The target was a response regulator receiver domain-containing protein from Maribacter.

Target sequence: MKVDTVCIIDDDPICVYGTKILLNHNNFVSANILVYEDGYEALNNLTSLLKSGQRMPDIILLDLNMPVMNGWEFLDKFQKLTFRNKPQVFIVSSHFDQSEIKKGRSYELVRDFISKPLIAKNLNDIIAMSKVAV

Starting minibinder sequence: MKKEEKKEIAASIFVEGMKLGSLAYKGILGIAEKKRIDRLLDKAIELQEEPDDELEDELLKEIEELKKIAKKKLKKKKKKKKKKKQ

Computed backbone of the complex, before any changes:
């Protein structure tokens, strides 16, 4: 067990289901798995946690293509917030090209891109990367 | 077969299990099938961690059986929908 809280921001219930199976298999998460179905819901709830002094998720698994507020719009607003401990964002998407990778790297919070579907290897990589960040 | 190639096969089995899980989410498969799919997914993760030819064959067979159940239930759902419209 290596992280306290993981946040899944994805409107696809199949992706959420598979991700929960992966996280639960090795007891990867010690406290909580947060799930939000679009960027607006995620931004509102995460901002509320921050303002109330509650713990931010250690890892955010962020889908780009969502209704209401997409992943890029979420990142633009979320990155402007001030954190005690910075969440680490991993972008999880079906497709992304070099221009999208370059764009993602411009966000300080974004650690990496992962191709859907999320599998066990990806989770191990996420854990390894999360331990390098301060 | 190299270890990396066996891991790719195990990952593909996990993906097939997720597709079956989507049918349970949509109400096509019931709680009994969902429990089987959950176990299938856990075993597919184990297969990714440690290759096992017997487990691989077991999971491929389970996928085939769950697909047959899904086809039968989809067929029954279509017949029930037509009956209600009469």
């Amino acid at each position: 067990m290596k992280v306290d809280t993981v946040c899944i921001i994805d409107d696809d219930p199949i992706c959420v289901y598979g991700t929960k199976i992966l996280l639960n298999h090795n007891n990867f998460v010690s406290a909580n798995i947060l799930v939000y179905e679009d960027g607006y819901e995620a931004l509102n709830n995460l901002t509320s946690l921050l303002k109330s002094g509650q713990r931010m998720p250690d890892i955010i698994l962020l889908d780009l293509n969502m209704p209401v507020m997409n992943g890029w719009e979420f990142l633009d607003k979320f990155q402007k917030l001030t954190f005690r401990n910075k969440p680490q964002v991993f972008i999880v998407s079906s497709h992304f090209d070099q221009s999208e990778i370059k764009k993602g790297r411009s966000y300080e919070l974004v650690r990496d891109f992962i191709s859907k579907p999320l599998i066990a290897k990806n989770l191990n990589d996420i854990i390894a990367m999360s331990k390098v960040a301060v | 077969m190299k270890k990396e190639e066996k891991k790719e096969i195990a990952a593909s089995i996990f993906v097939e299990g997720m597709k079956l899980g989507s049918l349970a989410y949509k109400g096509i498969l019931g709680i009994a099938e969902k429990k089987r799919i959950d176990r299938l997914l856990d075993k597919a993760i184990e297969l990714q961690e440690e290759p096992d030819d017997e487990l691989e064959d077991e999971l491929l067979k389970e996928i085939e059986e769950l697909k047959k159940i899904a086809k039968k239930k989809l067929k029954k759902k279509k017949k029930k929908k037509k009956k209600k419209k009469q």

All structures and outcomes here were computed predictions about the interface, and none was measured in a laboratory.

The first round made two substitutions in the binder, Phe14→Met on helix 1 and Ile45→Val on helix 2. Phe14 had rested against the target's Leu22, and Ile45 against its Ile21, Leu22 and His25. Together they were predicted to destabilize the complex severely, so the starting design remained the incumbent, the best design so far. The altered binder could not be placed reliably on the target. Trimming two side chains on the same hydrophobic patch may have removed too much packing, but neither could be blamed alone.

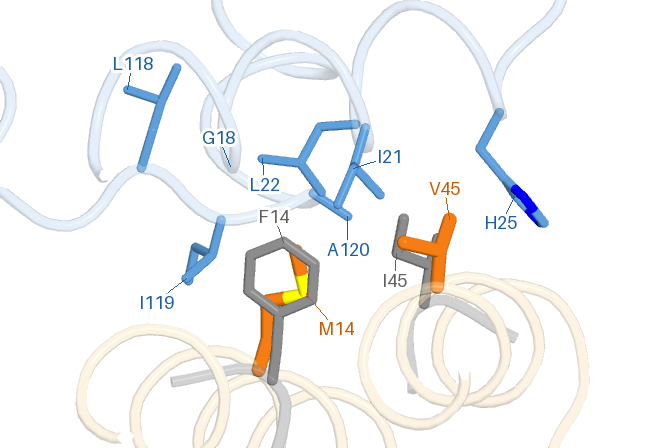
Binder Phe14→Met and Ile45→Val near target Ile21, Leu22 and His25, with old side chains in gray, new ones in orange and target residues in blue. The close-ups each come from a single predicted structure, whose polar contacts are dashed; the description keeps to bonds found in a majority of the models.

Round two tried Met18→Tyr on binder helix 1, where methionine had lain against target Ile14 and Gly18. The substitution was predicted to weaken binding and was dropped. Tyrosine kept those neighbors and also reached target Pro117, but its rigid, polar-tipped ring probably fitted less comfortably so close to the target helix.

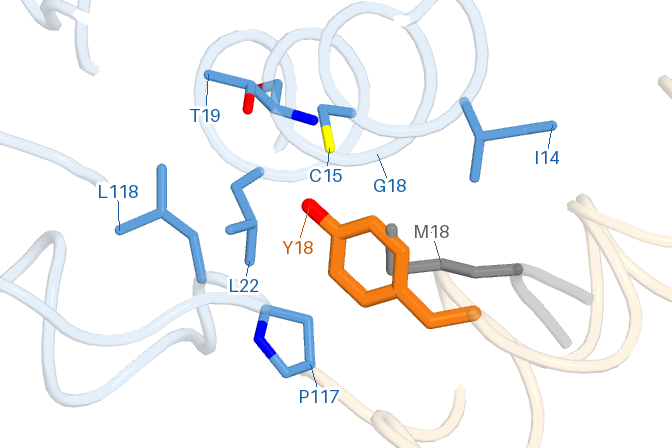
Binder Met18→Tyr among target Ile14, Gly18 and Pro117.

Round three paired Met18→Leu with Asp42→His. The methionine had contacted target Ile14 and Gly18, while the aspartate, on binder helix 2, had hydrogen-bonded to target His25. This pair was predicted to stabilize the complex, and both entered the incumbent. Leu18 only grazed target Ile14, Tyr17, Gly18 and Pro117, whereas His42 kept the hydrogen bond and added packing against target Ile21 and His25. Either the compact leucine or the broader histidine could have supplied the gain.

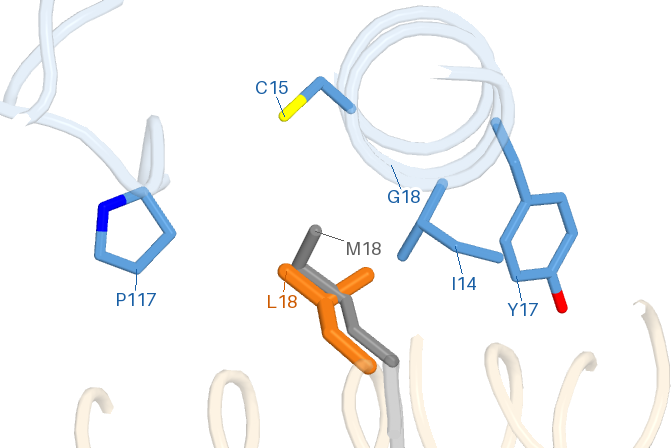
Binder Met18→Leu beside target Ile14, Tyr17, Gly18 and Pro117.

In round four, Leu18→Phe replaced the leucine that skimmed the target around Ile14 and Gly18, and His42→Asp replaced the histidine lying on target Ile21 and His25. Binding was predicted to weaken sharply, and the incumbent stayed. No dependable bound arrangement emerged. Because the starting design had tolerated Asp42, the bulky ring at binder position 18 was the likelier cause.

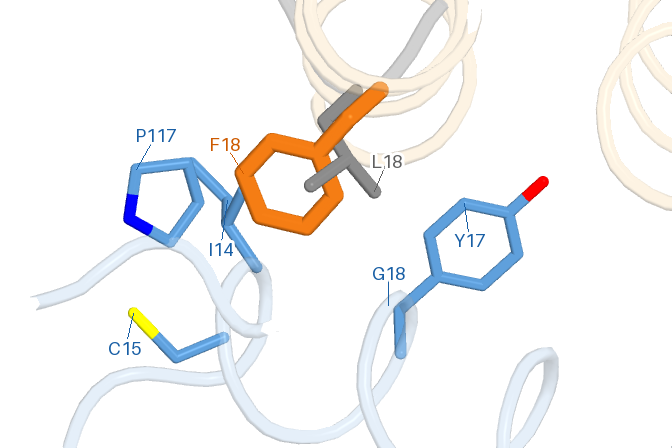
Binder Leu18→Phe with target Ile14, Tyr17, Gly18 and Pro117.

Round five combined Phe14→Pro and Asp38→Ser. In the incumbent, Phe14 touched target Leu22 and Ile119, and Asp38, on helix 2, both leaned on and hydrogen-bonded to target Tyr17. The combination was predicted to destabilize the complex and was set aside. The binder settled in a different orientation, with Pro14 brushing target Ile21 and Ser38 against target Pro13. Losing the ring, losing the hydrogen bond or straining a helix with proline could each have contributed.

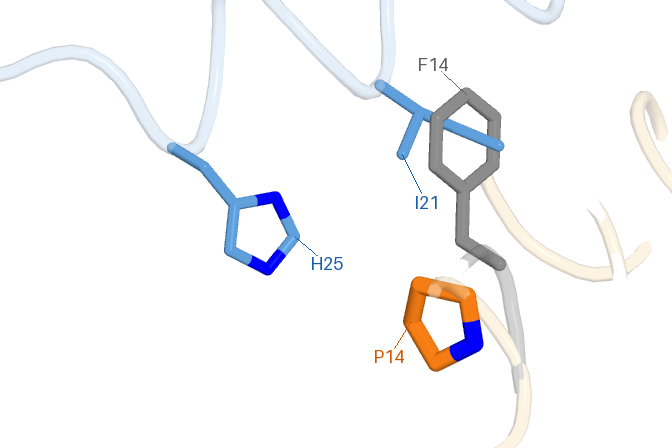
Binder Phe14→Pro near target Ile21 and His25, with the old binder laid onto the new pose.

Round six made Phe14→Leu alone, at the ring that met target Leu22 and Ile119. A large destabilization was predicted, and phenylalanine was retained. The variant had no convincing placement on the target, so its contacts could not be read. Since leucine is also hydrophobic and suits helices, the position seemed to need the reach or flat face of the aromatic ring.

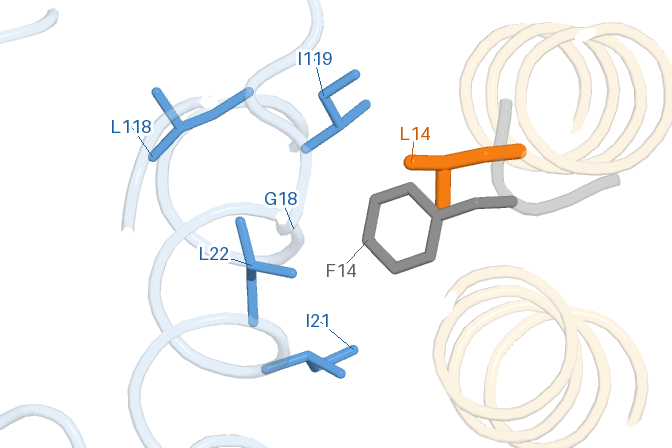
Binder Phe14→Leu among target Gly18, Leu22 and Ile119.

Ser22→Trp and Leu41→Met came together in round seven. The serine, on binder helix 1, had touched target Ile14, and the leucine, on helix 2, had sat against target Tyr17 and Ile21. Predicted binding was essentially unchanged, and neither was carried forward. Trp22 covered target Pro13 and Ile14, while Met41 kept only Tyr17. Elsewhere, binder Ile45 reached target Ala120 and binder Val15 left target Pro117. Gains and losses may have cancelled.

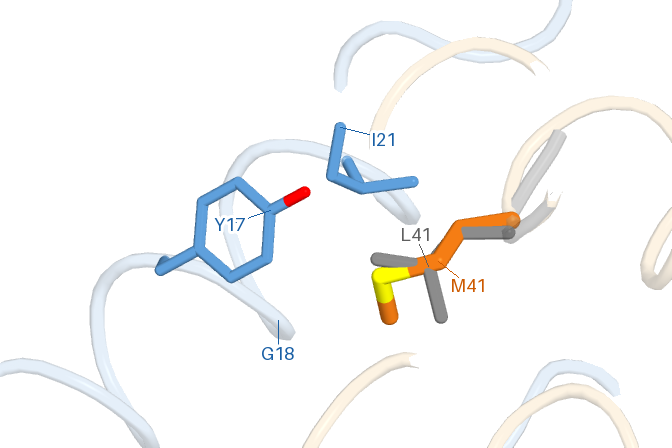
Binder Leu41→Met next to target Tyr17, Gly18 and Ile21.

Round eight introduced Ile45→Arg where isoleucine had nestled among target Ile21, Leu22 and His25. It was predicted to weaken binding greatly and was rejected. Arginine touched the same residues, while binder Phe14 gained target Gly18 and binder Ser22 lost target Ile14. The likely cost was holding a charge against a largely hydrophobic patch with no acidic partner. Keeping the same neighbors did not guarantee suitable chemistry.

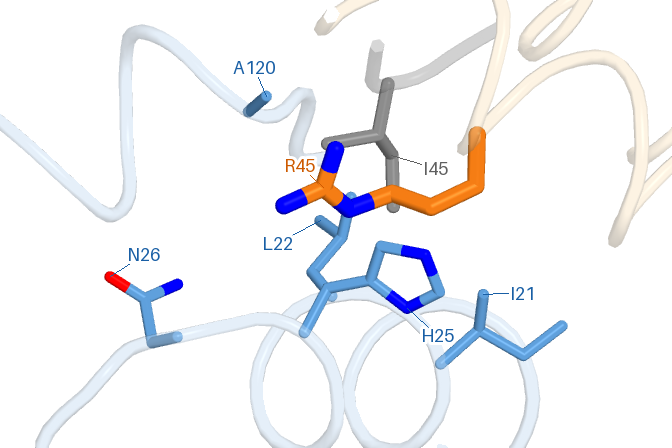
Binder Ile45→Arg facing target Ile21, Leu22 and His25.

In round nine, Val15→Trp changed a binder helix 1 residue that had rested on target Pro117. The complex was predicted to be far less stable, so valine stayed. Tryptophan contacted target Cys15 and Pro117 and hydrogen-bonded to the backbone of target Leu118, and binder Phe14 and Leu18 also gained packing. However, binder Tyr25 lost target Pro13 and Ile14, and binder Gln48 lost target Ala120. The large ring may have acted as a wedge, lifting both ends of the interface.

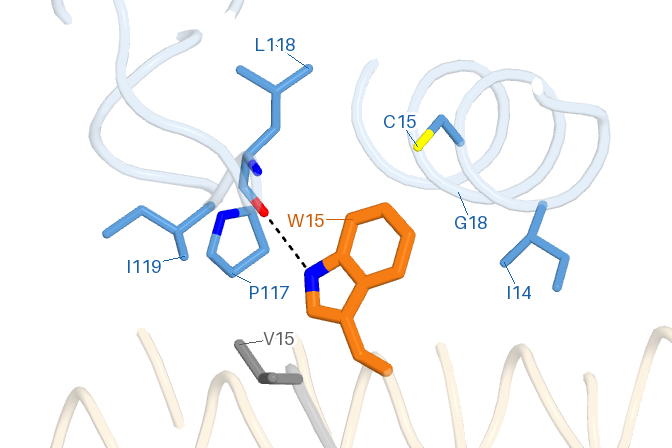
Binder Val15→Trp by target Cys15, Pro117 and Leu118.

Round ten tested Ser22→Arg, replacing the small side chain beside target Ile14. This was predicted to strengthen binding, and the variant became the incumbent. Arginine still lay against Ile14 and now formed a salt bridge with Asp12 in a target loop. Its long hydrocarbon stem and charged tip plausibly suited a spot where hydrophobic and acidic residues sat together. Binder Phe14 and Leu18 also gained packing with target Gly18 and Ile14, respectively, and binder Glu49 hydrogen-bonded to target His25.

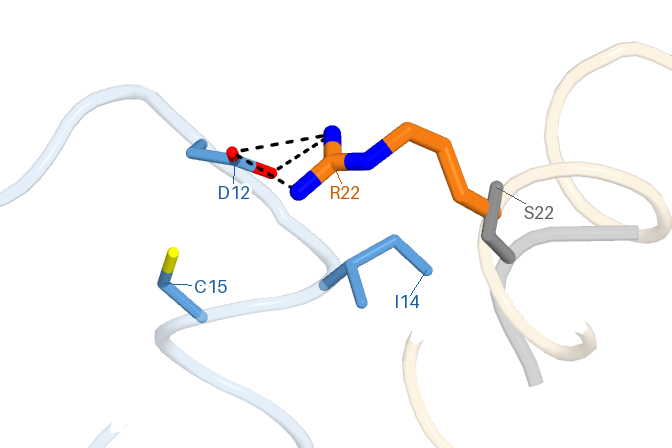
Binder Ser22→Arg alongside target Asp12, Ile14 and Cys15.

Round eleven made Arg22→Thr, at the residue now engaging target Asp12 and Ile14. The prediction was for much weaker binding, and arginine remained. Threonine kept Ile14 but could not form the salt bridge, and packing by binder Phe14 and Leu18 receded. Binder His42 regained contact with target His25, evidently without making up the loss. The result supported a role for the charge pair in seating helix 1.

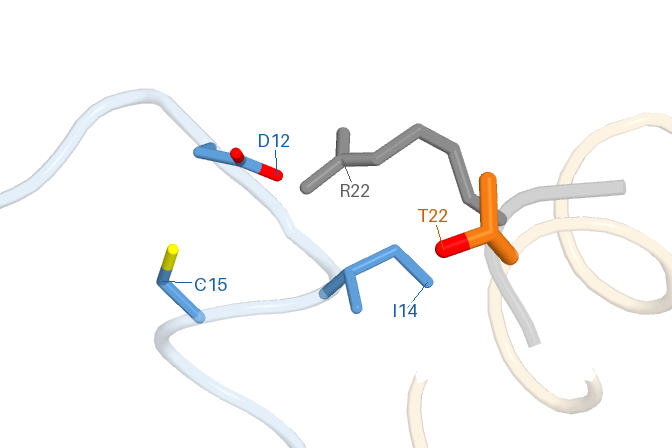
Binder Arg22→Thr near target Asp12, Ile14 and Cys15.

Glu49→Gln followed in round twelve, on binder helix 2, where glutamate had touched and hydrogen-bonded to target His25. The modelled stability of the complex hardly moved, and the incumbent was kept. Glutamine hydrogen-bonded to target Asn26 instead. This peripheral position apparently could trade polar partners and did not depend on a negative charge.

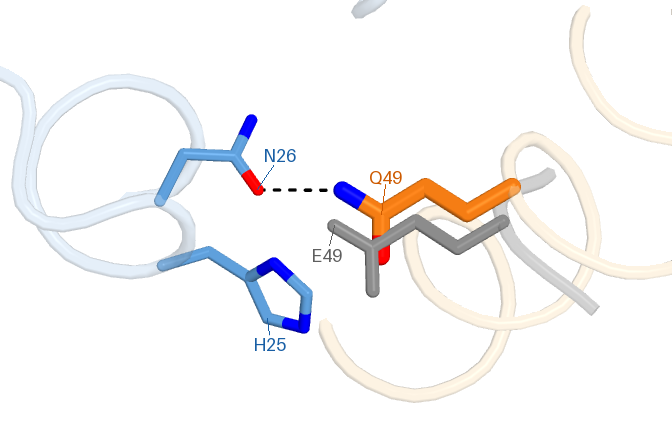
Binder Glu49→Gln with target His25 and Asn26.

Round thirteen put Leu41→Phe at the binder's contact with target Tyr17 and Ile21. It was predicted to destabilize the complex markedly and was discarded. Phenylalanine kept both neighbors, and the only loss was packing between binder Glu49 and target His25. The contacts did not explain so large a penalty, though the ring may have been too bulky for the space.

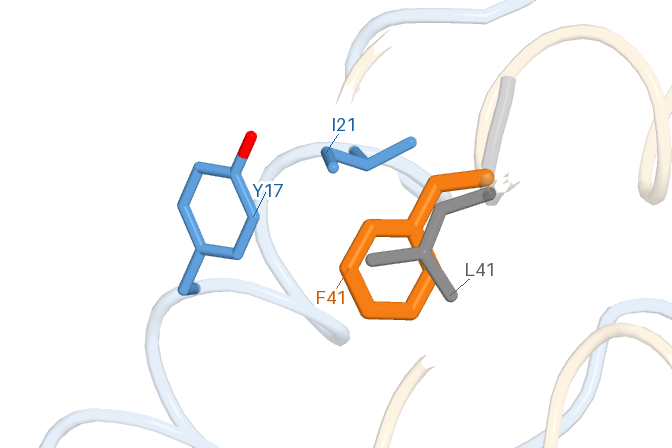
Binder Leu41→Phe against target Tyr17 and Ile21.

In round fourteen, Leu18→Met restored the starting residue where leucine by then rested on target Ile14 and Pro117. Binding was predicted to weaken, so Leu18 stayed. Methionine touched target Ile14 and Gly18 but missed Pro117. The branched leucine seemed better shaped to span the target's helix and loop, suggesting that it had contributed to the gain in round three.

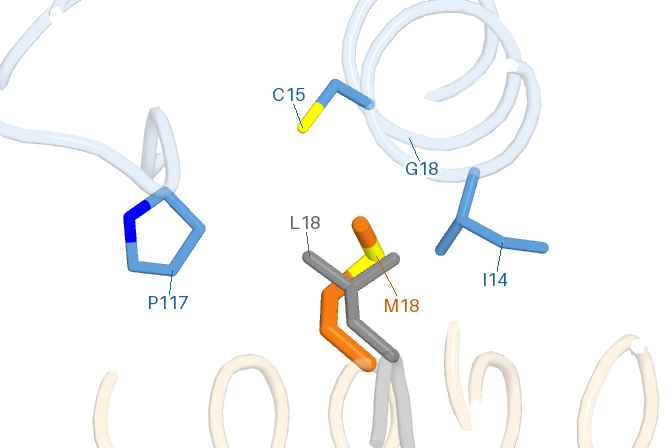
Binder Leu18→Met amid target Ile14, Gly18 and Pro117.

Round fifteen applied Leu18→Phe by itself to the same contact with target Ile14 and Pro117. This was predicted to weaken binding substantially, leaving the incumbent in place. The ring kept both partners and added target Cys15, but binder Phe14, Leu41 and Glu49 lost their packing with target Gly18, Tyr17 and His25, respectively. Consistent with rounds two and four, an aromatic residue here probably propped the surfaces apart.

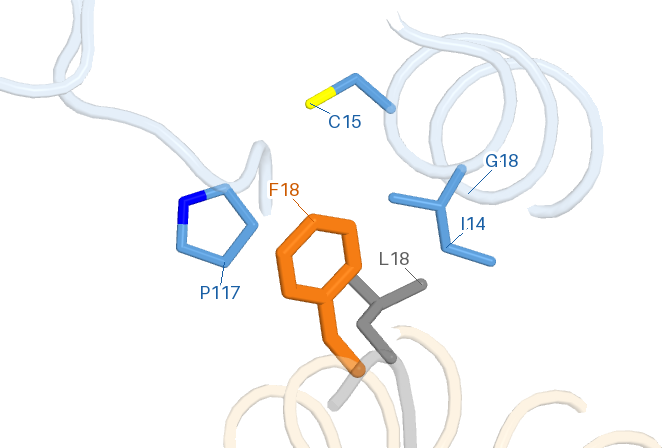
Binder Leu18→Phe beside target Ile14, Cys15 and Pro117.

Round sixteen tried Gly21→Val on binder helix 1, where glycine had made only glancing contact with target Ile14. It was predicted neither to stabilize nor to destabilize the complex appreciably, and was not adopted. Valine met target Ile14 and Tyr17, while binder Phe14 and Glu49 lost packing with target Gly18 and His25, respectively. The local gain may have been offset by those shifts.

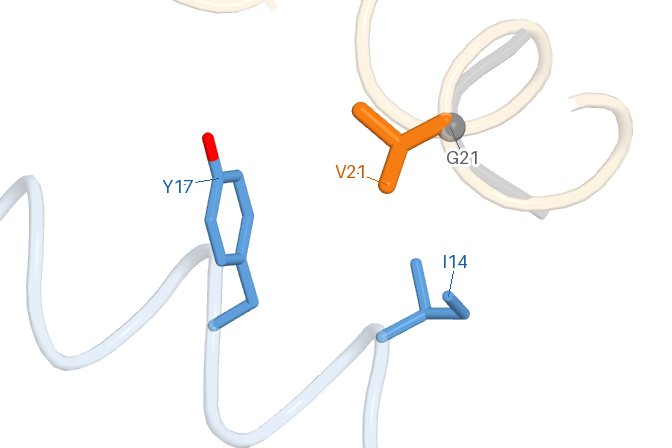
Binder Gly21→Val next to target Ile14 and Tyr17.

Round seventeen made Ile45→Val alone, where isoleucine contacted target Ile21, Leu22 and His25. The substitution was predicted to stabilize the complex and joined the incumbent. Valine kept Leu22 and His25 but gave up Ile21, and binder Glu49 lost its hold on target His25. Those losses did not explain the gain, although a smaller side chain might have let the helices settle more easily. The result pointed to Phe14→Met as the trouble in round one, with the caveat that the surrounding binder had since changed.

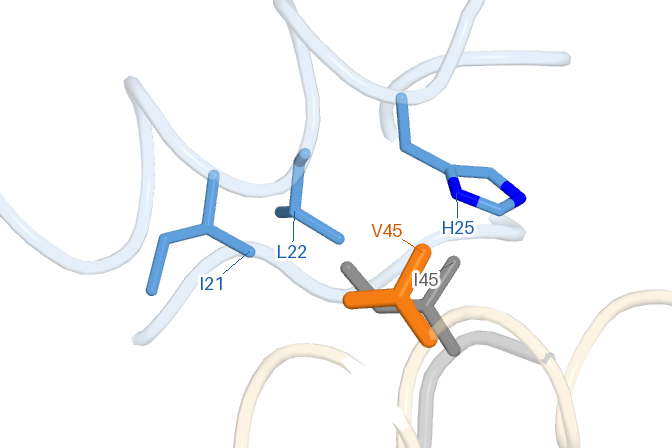
Binder Ile45→Val among target Ile21, Leu22 and His25.

That variant was the best design overall. It carried Met18→Leu, Ser22→Arg, Asp42→His and Ile45→Val, had a confidently modelled interface, and was predicted to bind far more strongly than the starting design.

Final sequence: MKKEEKKEIAASIFVEGLKLGRLAYKGILGIAEKKRIDRLLHKAVELQEEPDDELEDELLKEIEELKKIAKKKLKKKKKKKKKKKQ

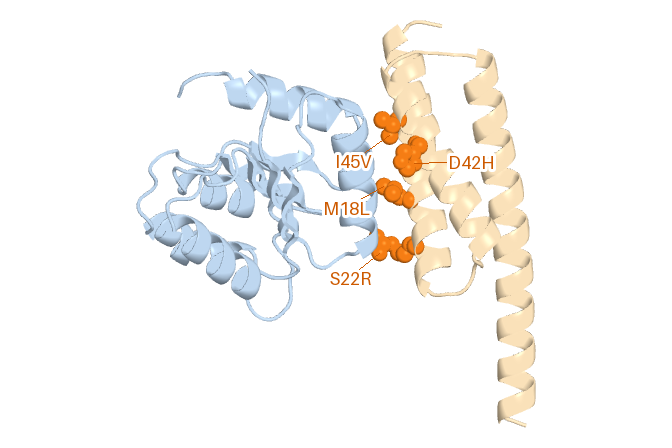
The whole final complex, with the target in pale blue, the binder in pale orange and side chains that differ from the start as orange spheres.

Against this target, the predictions favored two helices presenting a closely sized hydrophobic face with polar contacts around it. On binder helix 1, they favored aromatic Phe14 over target Gly18 and Leu22, compact Val15 on target Pro117, and Leu18 between target Ile14 and Pro117. Position 22 did best with arginine, long enough to cover target Ile14 and pair with target Asp12. On binder helix 2, they favored modest aliphatic residues, with Leu41 against target Tyr17 and Ile21, and Val45 against target Leu22 and His25.

Other contacts in the final model were never tested alone. Binder Ala11 met target Ile119, binder Tyr25 covered target Pro13 and Ile14, and binder His42 lay on target Ile21. Hydrogen bonds joined binder Asp38 to target Tyr17 and binder Gln48 to the backbone of target Ala120. Binder positions 21 and 49 tolerated the substitutions tried.

In the binder, the predictions disfavored giving up the ring at position 14, placing aromatic bulk at 15, 18 or 41, putting arginine at 45, and exchanging Arg22 for a short, neutral residue. Larger side chains often gained a neighbor while contacts elsewhere slipped away, so fit across the whole interface appeared to matter more than the reach of any one residue.